Target, an SprT-like domain-containing protein from a Euryarchaeota archaeon: METNNFEILNKSISKVLKVMATIEFFTENDIEELKGLKVGFLRKNSVYRHGVTRFLPTNKWNSSKANPSCVRVVDIHPVLLKNEWEIYREIIIYHEFIHCLGYIRHDKIFYSIEAMWPTISQKKLLGQKFMNYLKLKNSKWKWKCPKCNIYVLRQKKSSGRYICRKCNFKLVDEFLR

Starting design, a 68-residue minibinder: LIEELKSRGFEVEEDEDSDNIVLVNYDKQIEVIIDEDGDLEIVFFDDDGDAISILDMTAEEIISILDN

Computed backbone of the complex, before any changes:
């Protein structure tokens, strides 16, 4: 099972790099540098992070601009390895690789590069579905307003520390599992 | 640093896969990770599941970021 997870990850990385090589924006050197990246997995109970590029501190960089040698590791969510998430997994890997090439901020330039990915139009829907799946899977508590019934899903109970901004009622903890 | 982060709205999250201390502020979309050696990582995330991080921060650097 653990060996199979790395096989799926490496196969996905190889496919992403193959597709990137067909996109004129990326050079052969870009692809070669990305092949050298260390990869791994996020914590299983992550909900709001699906992929993370973890940079070395800037004083350890070999240049003033971020590049793959400045990256300690790219971690993706282990749930993404399930077959049903293949399209989203590839989008997330591609997204992180853009960061590795030095495009740190989610600005116009970043999104124009991201938009070159063949299935990018599915990112928003699949990302929302994935986040909702993780929320349902990993949350133990619902913090619910007793008046308007709005709620948020959380790992820990609120213990009366939060109020509904609209109703001014303390949020009530509701155990889910 | 932990108490300072809590006073700024961070909540401790359990990390089942490590002995790290994880503090998250969902309103600011920032996570601070303290590993077992006391080394600090700051993570910036968004609503779309995207994140980047910087390793080996100092407490002063993290507080400076939070104050801006």
């Amino acid at each position: 099972m653990e060996t199979n997870n790395f096989e799926i990850l490496n196969k996905s990385i190889s496919k992403v790099l193959k597709v990137m090589a067909t996109i004129e924006f990326f050079t052969e050197n870009d692809i070669e540098e990305l092949k050298g990246l260390k990869v791994g997995f996020l914590r299983k109970n992550s909900v709001y992070r699906h992929g993370v590029t973890r940079f070395l501190p800037t004083n350890k960089w070999n240049s003033s601009k971020a590049n793959p040698s400045c990256v300690r590791v790219v971690d993706i969510h282990p749930v993404l390895l399930k077959n049903e998430w293949e399209i989203y997994r590839e989008i997330i890997i591609y997204h992180e690789f853009i960061h590795c090439l030095g495009y740190i901020r989610h600005d116009k330039i970043f999104y124009s590069i991201e938009a070159m990915w063949p299935t990018i139009s599915q990112k928003k829907l699949l990302g929302q579905k994935f986040m909702n799946y993780l929320k349902l899977k990993n949350s133990k508590w619902k913090w619910k307003c007793p008046k308007c019934n709005i709620y948020v899903l959380r790992q820990k109970k609120s213990s009366g520390r939060y109020i509904c901004r609209k109703c001014n009622f303390k949020l009530v903890d509701e155990f889910l599992r | 640093l932990i108490e300072e982060l809590k006073s700024r709205g961070f909540e401790v999250e359990e990390d089942e896969d490590s002995d790290n201390i994880v503090l998250v502020n969902y309103d600011k979309q920032i996570e601070v990770i303290i590993d077992e050696d006391g080394d600090l990582e700051i993570v910036f995330f968004d609503d779309d599941g995207d994140a980047i991080s910087i390793l080996d921060m100092t407490a002063e650097e993290i507080i400076s970021i939070l104050d801006n």

The site is rich in basic and aromatic side chains. It takes in the target's strand from G51 to F55, the loop residues around R43 and R49, the helical residues H95, E96 and H99, and a region spanning W143 to R165. All structures and outcomes here are computed predictions, untested by experiment.

Each step makes substitutions in the binder and is compared with the reference, the best design so far. The first reference is the starting design, which has no reliable placement on the target.

## Step 1: A loop and two strands

D27A/E31G/S53G is predicted to be damaging. It removes acidic side chains from a binder loop and strand 2, and a hydroxyl from strand 4. Neither design docks convincingly, so contacts cannot explain the result. The starting design remains the reference.

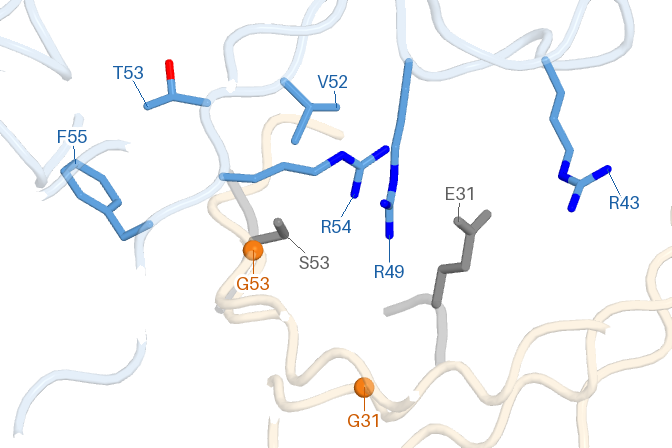
S53G and E31G near target R43, R49 and V52 to F55, with old side chains gray, new ones orange and target residues blue. Only one of the repeated predictions is pictured each time, with dashes for its possible hydrogen bonds; the text follows the consensus of the predictions, so the two can differ.

## Step 2: Positions 16 and 55

E16L/L55V is predicted to be advantageous and becomes the reference. The binder now has a defined pose, with its loop residue L16 against target N45. In strand 4, binder V55 makes a backbone hydrogen bond with target F55 and lies against target L56 and R72. Valine's branched side chain favors extended backbone, which may help the strands pair, but the contributions of the substitutions cannot be separated.

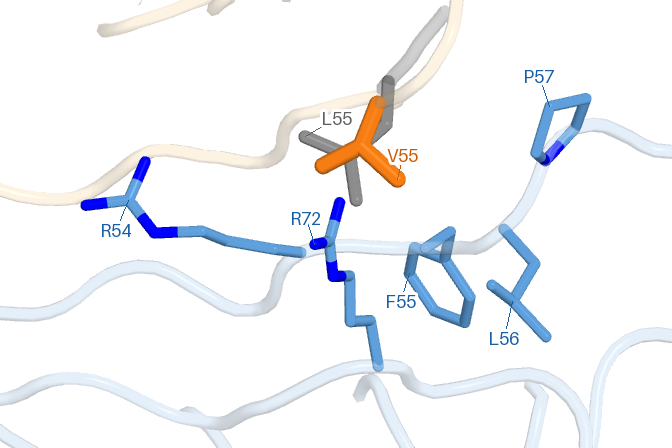
L55V beside target R54, F55, L56, P57 and R72.

## Step 3: Strand 3

E41P alone is predicted to be severely damaging and is dropped. Binder E41 rests against target R54 and forms a salt bridge with it; with proline, the pose becomes uncertain. Proline removes both the charge and a backbone hydrogen-bond donor, so a lost ion pair, a distorted strand or both could be responsible.

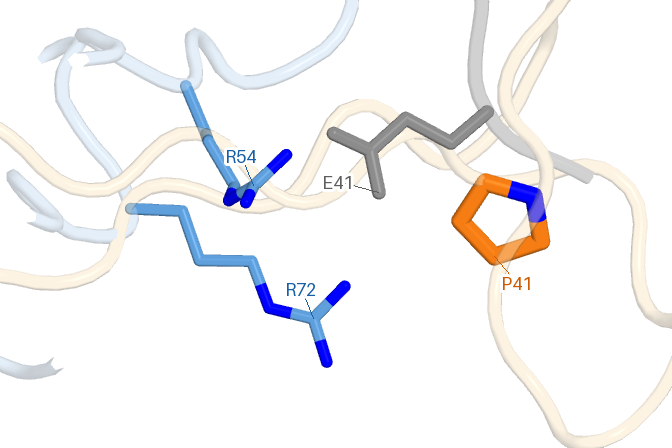
E41P laid onto the earlier pose, with target R54 and R72.

## Step 4: Along strand 4

For D50I/I52N/S53N, the predicted damage is large, and the reference stands. Binder D50 hydrogen-bonds to target H95, H99 and H106, despite the like charge of target E96 nearby. Binder I52 sits against target F55, H99 and I104, while binder S53 pairs through its backbone with target T53 and F55. The variant has no dependable pose. Placing a hydrocarbon among hydrogen-bonding partners and an amide in a largely nonpolar patch plausibly mismatches both sites.

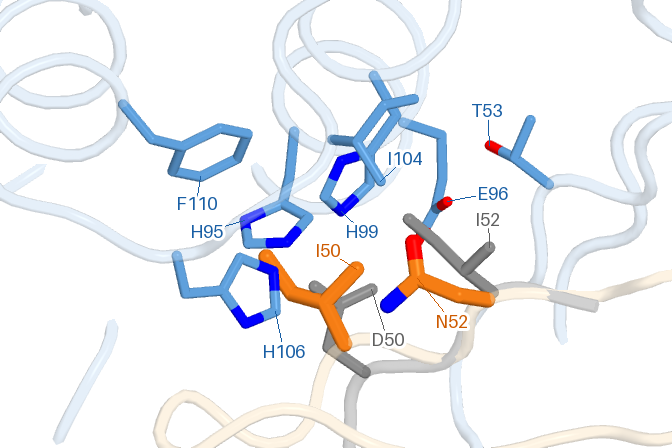
D50I and I52N laid onto the earlier pose, near target H95, E96, H99, I104 and H106.

## Step 5: Positions 47 and 54

D47N/I54M is predicted to be damaging and is not kept. Binder D47, in a loop, only grazes target M131, whereas binder I54 leans on target P57. The variant cannot be placed with confidence. Flexible methionine may support strand 4 less well than isoleucine, though the lost charge could also matter.

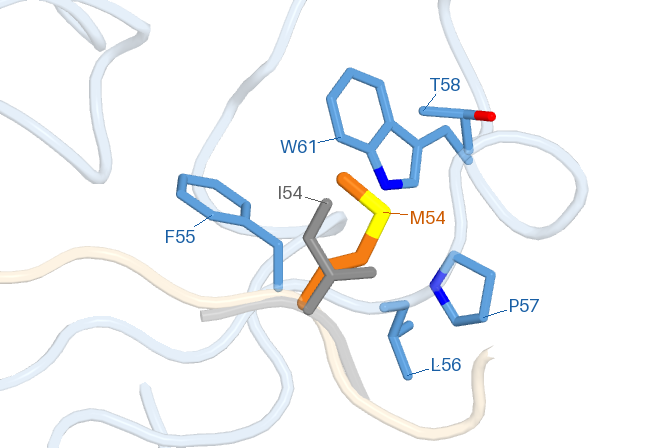
I54M near target F55, L56, P57, T58 and W61.

## Step 6: Helix 1

The single substitution K6L is predicted to be advantageous and is carried forward. Neither side chain makes lasting contact with the target. Elsewhere, binder E13 gains a salt bridge with target R49, and binder G49 loses its backbone bond to target G51. The benefit is presumably indirect, perhaps through better packing of the binder's helix.

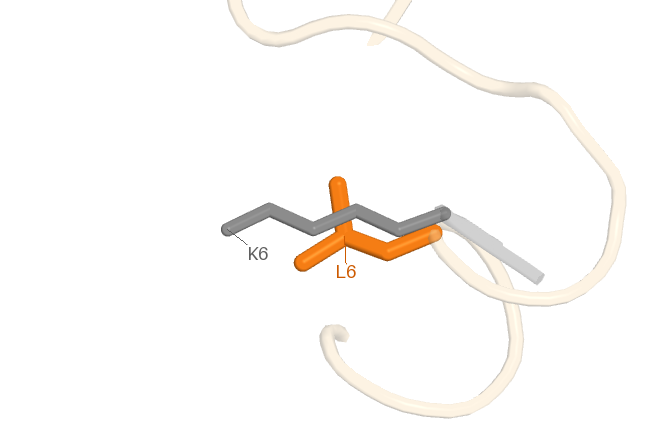
K6L, with no target residue close enough to be drawn.

## Step 7: Positions 13 and 45

Heavy damage is predicted for E13D/F45V, which is set aside. The binder's loop residue E13 forms salt bridges with target R43 and R49, and its F45, in strand 3, contacts target Y48. With both side chains shortened, no clear pose remains. Aspartate keeps the charge but may lack the reach, and valine offers less surface to the tyrosine.

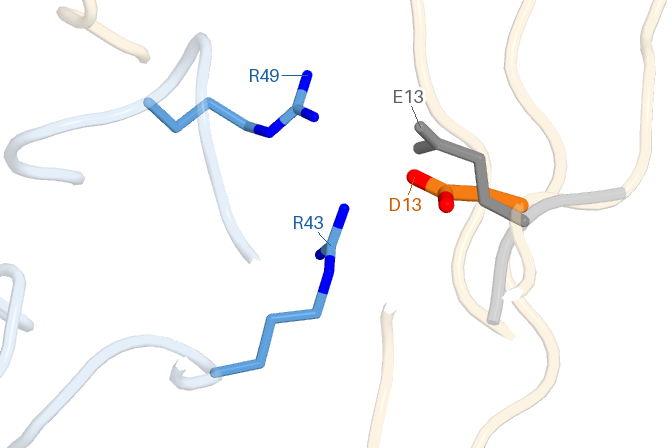
E13D laid onto the earlier pose, with target R43 and R49.

## Step 8: Positions 12 and 28

V12E/K28I is predicted to be advantageous, giving a new reference. Binder V12 has no persistent partner, but E12 reaches target K156 in a salt bridge, a natural match for this basic loop. Binder position 28, also in a loop, stays clear of the target with either residue. Binder D27 gains contact with target R165, while binder A51 loses contact with target R49. The new ion pair is a plausible contributor, though it is not tested alone.

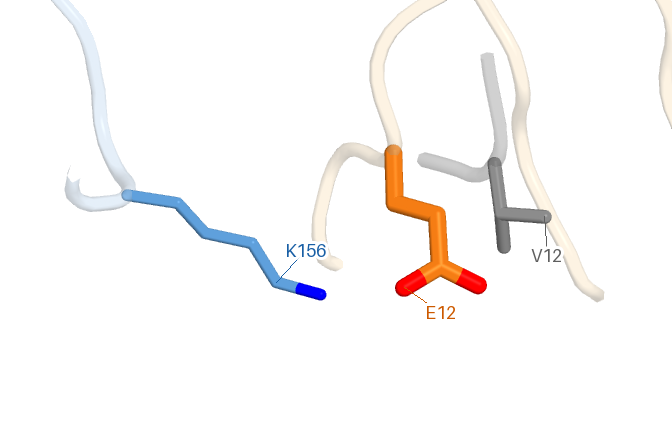
V12E beside target K156.

## Step 9: Positions 10 and 27

F10E/D27N is predicted to be strongly damaging, so the reference is unchanged. Binder F10 just brushes target Y162, and binder D27 lies against target R165 in a salt bridge. The variant's placement is unresolved. Asparagine cannot preserve that ion pair, and the loss of phenylalanine may also loosen the binder's own packing.

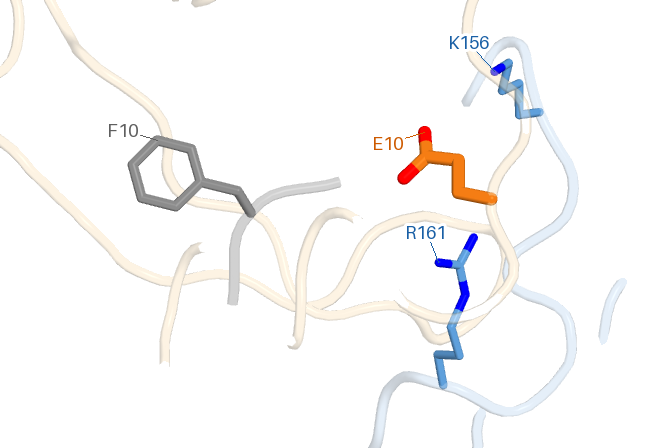
F10E laid onto the earlier pose, near target K156 and R161.

## Step 10: Positions 16 and 55 again

L16E/V55L, which reverses step 2, is predicted to be damaging and is discarded. Binder E16 still touches target N45 but lacks L16's backbone hydrogen bond to it and its contact with target K44. Binder L55 keeps the backbone bond to target F55, but its packing shifts from target L56 to F55, with R72 retained.

Binder E41 and I54 lose their packing against target R54 and P57, and binder D50 loses a salt bridge with target K123. New hydrogen bonds, from binder G49 to target G51 and binder D50 to target H95 and H99, apparently do not compensate.

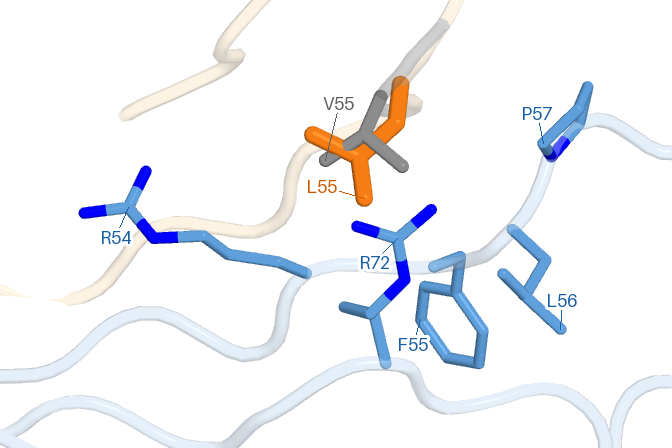
V55L beside target R54, F55, L56, P57 and R72.

## Step 11: Positions 13 and 51

With E13M/A51T, the predicted effect is highly damaging, and neither substitution is kept. Methionine cannot form binder E13's salt bridges with target R43 and R49. Threonine adds bulk in strand 4 where binder A51 meets target V52. The binder no longer settles in a credible pose, and either lost charge or crowding could be the cause.

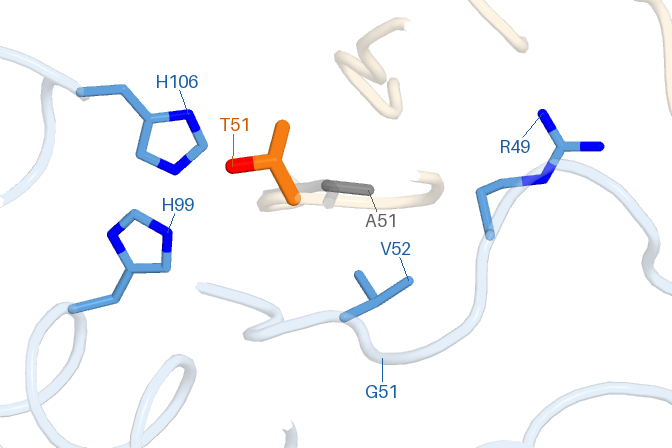
A51T laid onto the earlier pose, near target R49, G51, V52, H99 and H106.

## Step 12: Positions 39 and 57

D39N/M57Q is predicted to be advantageous and becomes the reference. Binder position 39, in strand 3, has no regular target contact before or after. The binder's loop residue Q57 lightly touches target P57, where methionine had no stable partner. Binder G49 gains a backbone bond with target G51 and binder D50 a hydrogen bond to target H95, while binder F45 leaves target Y48. The substituted residues' own contacts explain little; strand 4 may simply sit better.

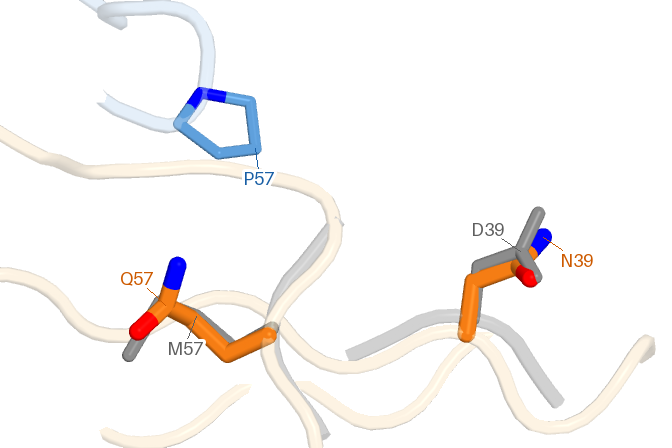
M57Q and D39N, with target P57.

## Step 13: Positions 10 and 13

F10L/E13V is predicted to be very damaging and is not adopted. Binder L10 loses the phenylalanine's faint contact with target Y162. Binder V13 only skims target R43 and Q155, without the salt bridges to R43 and R49. Binder E11 and E12 also lose contacts with target Y162, and E12 its salt bridge with target R161, although binder F45 regains target Y48.

Aspartate, methionine and valine at binder position 13 have all accompanied large setbacks. This suggests that both length and charge matter, but each came with another substitution.

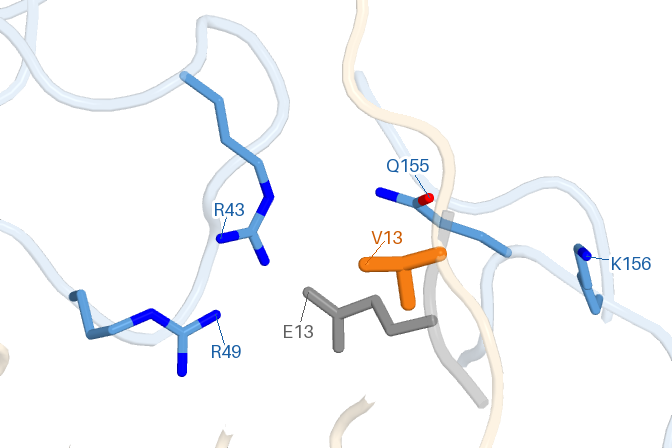
E13V near target R43, R49, Q155 and K156.

## Step 14: Positions 16, 31 and 57

The prediction for L16Y/E31Q/Q57M is severely damaging, leaving the reference in place. Binder Y16 loses leucine's hold on target K44 and N45, perhaps because the ring fits poorly. In strand 2, binder Q31 hydrogen-bonds to target R49 but cannot replace E31's salt bridges with R43 and R49. Binder M57 gives up the light touch on target P57. Binder E11 and E12 also lose contacts with target W143, R154 and R161, so the disruption is widespread.

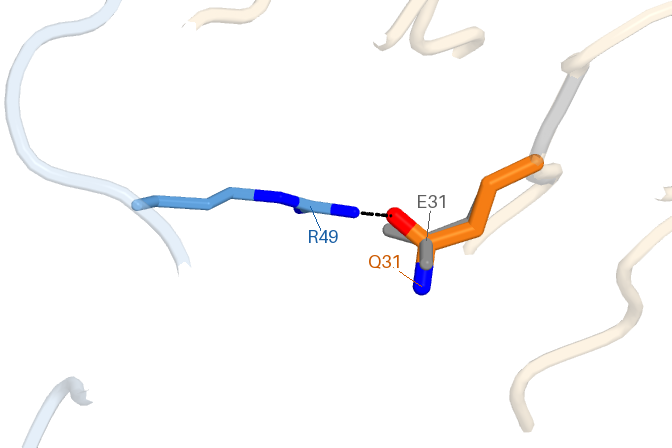
E31Q beside target R49, with the old binder laid onto the new pose.

## Step 15: Positions 9, 11 and 53

G9N/E11I/S53G is predicted to be advantageous and is carried forward. Binder G9 has only a marginal contact with target R165, whereas N9 makes a backbone hydrogen bond with target Y162. Binder I11 gives up E11's salt bridge with target R154, keeps its packing against W143 and Y162, and adds K156 and R161. Isoleucine plausibly suits these rings and the hydrocarbon stems of the basic side chains.

Binder G53 loses serine's contact with target R54 but preserves the backbone bonds to target T53 and F55. S53G also featured in step 1, and its own effect remains unknown. Binder D56 gains a salt bridge with target R72 and binder F45 contacts target Y48, while binder E12 and E14 lose contacts with target R161, Y162 and K156.

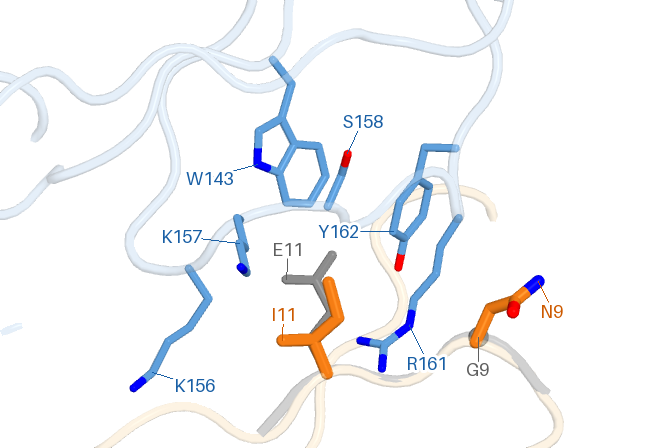
E11I and G9N near target W143, K156, R161 and Y162, with the old binder laid onto the new pose.

## Step 16: Strand 1

N25Y is predicted to be greatly damaging on its own and is dropped. Binder N25 makes only glancing contact with target Y162, yet tyrosine leaves the complex without a trustworthy pose. The larger ring may crowd the interface or disturb the binder's fold.

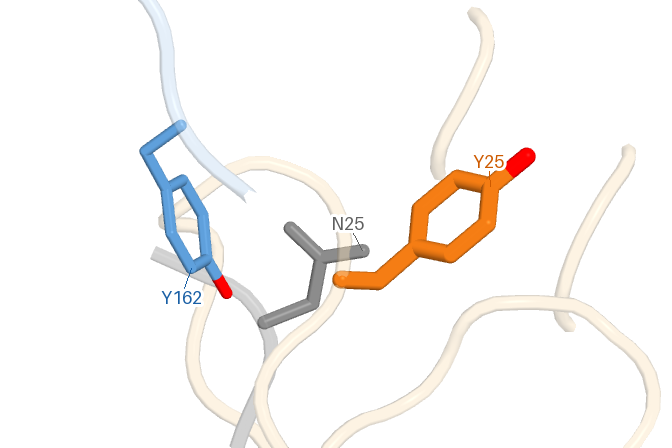
N25Y laid onto the earlier pose, beside target Y162.

## The resulting design

The best design comes from step 15 and carries K6L/G9N/E11I/V12E/E16L/K28I/D39N/S53G/L55V/M57Q. It is predicted to be far better than the start, with a confidently modelled interface.

Final sequence: LIEELLSRNFIEEEDLDSDNIVLVNYDIQIEVIIDEDGNLEIVFFDDDGDAIGIVDQTAEEIISILDN

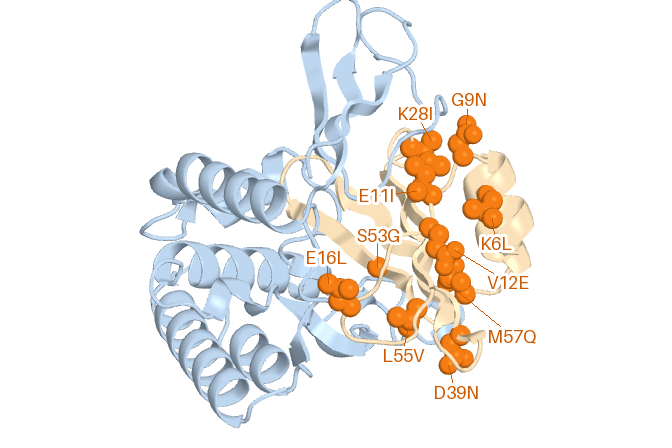
The whole final complex, with the target pale blue, the binder pale orange and side chains that differ from the start as orange spheres.

## What the target wants

The predictions favor a binder strand that pairs with target T53 and F55, here through the backbone of binder G53 and V55. Along it they favor aspartate at binder position 50 for target H95 and H106, a small residue at 51, and branched nonpolar residues at 52, 54 and 55 for target F55, L56 and P57.

Acidic residues suit the surrounding basic groups: binder E31 meets target R43 and R49, binder E41 meets target R54, binder D17 meets target K44, and binder D56 meets target K60 and R72. Nonpolar and aromatic surface is favored at binder I11 and Y26 against target W143 and Y162, at binder L16 against target K44 and N45, and at binder F45 against target Y48.

The clearest things to avoid are proline at binder position 41 and tyrosine at 25, each tested alone. Evidence from combined substitutions also argues against reversing the polarity of binder positions 50 and 52, neutralizing D27 or E31, or replacing E13, although E13 is not among the final design's steady contacts.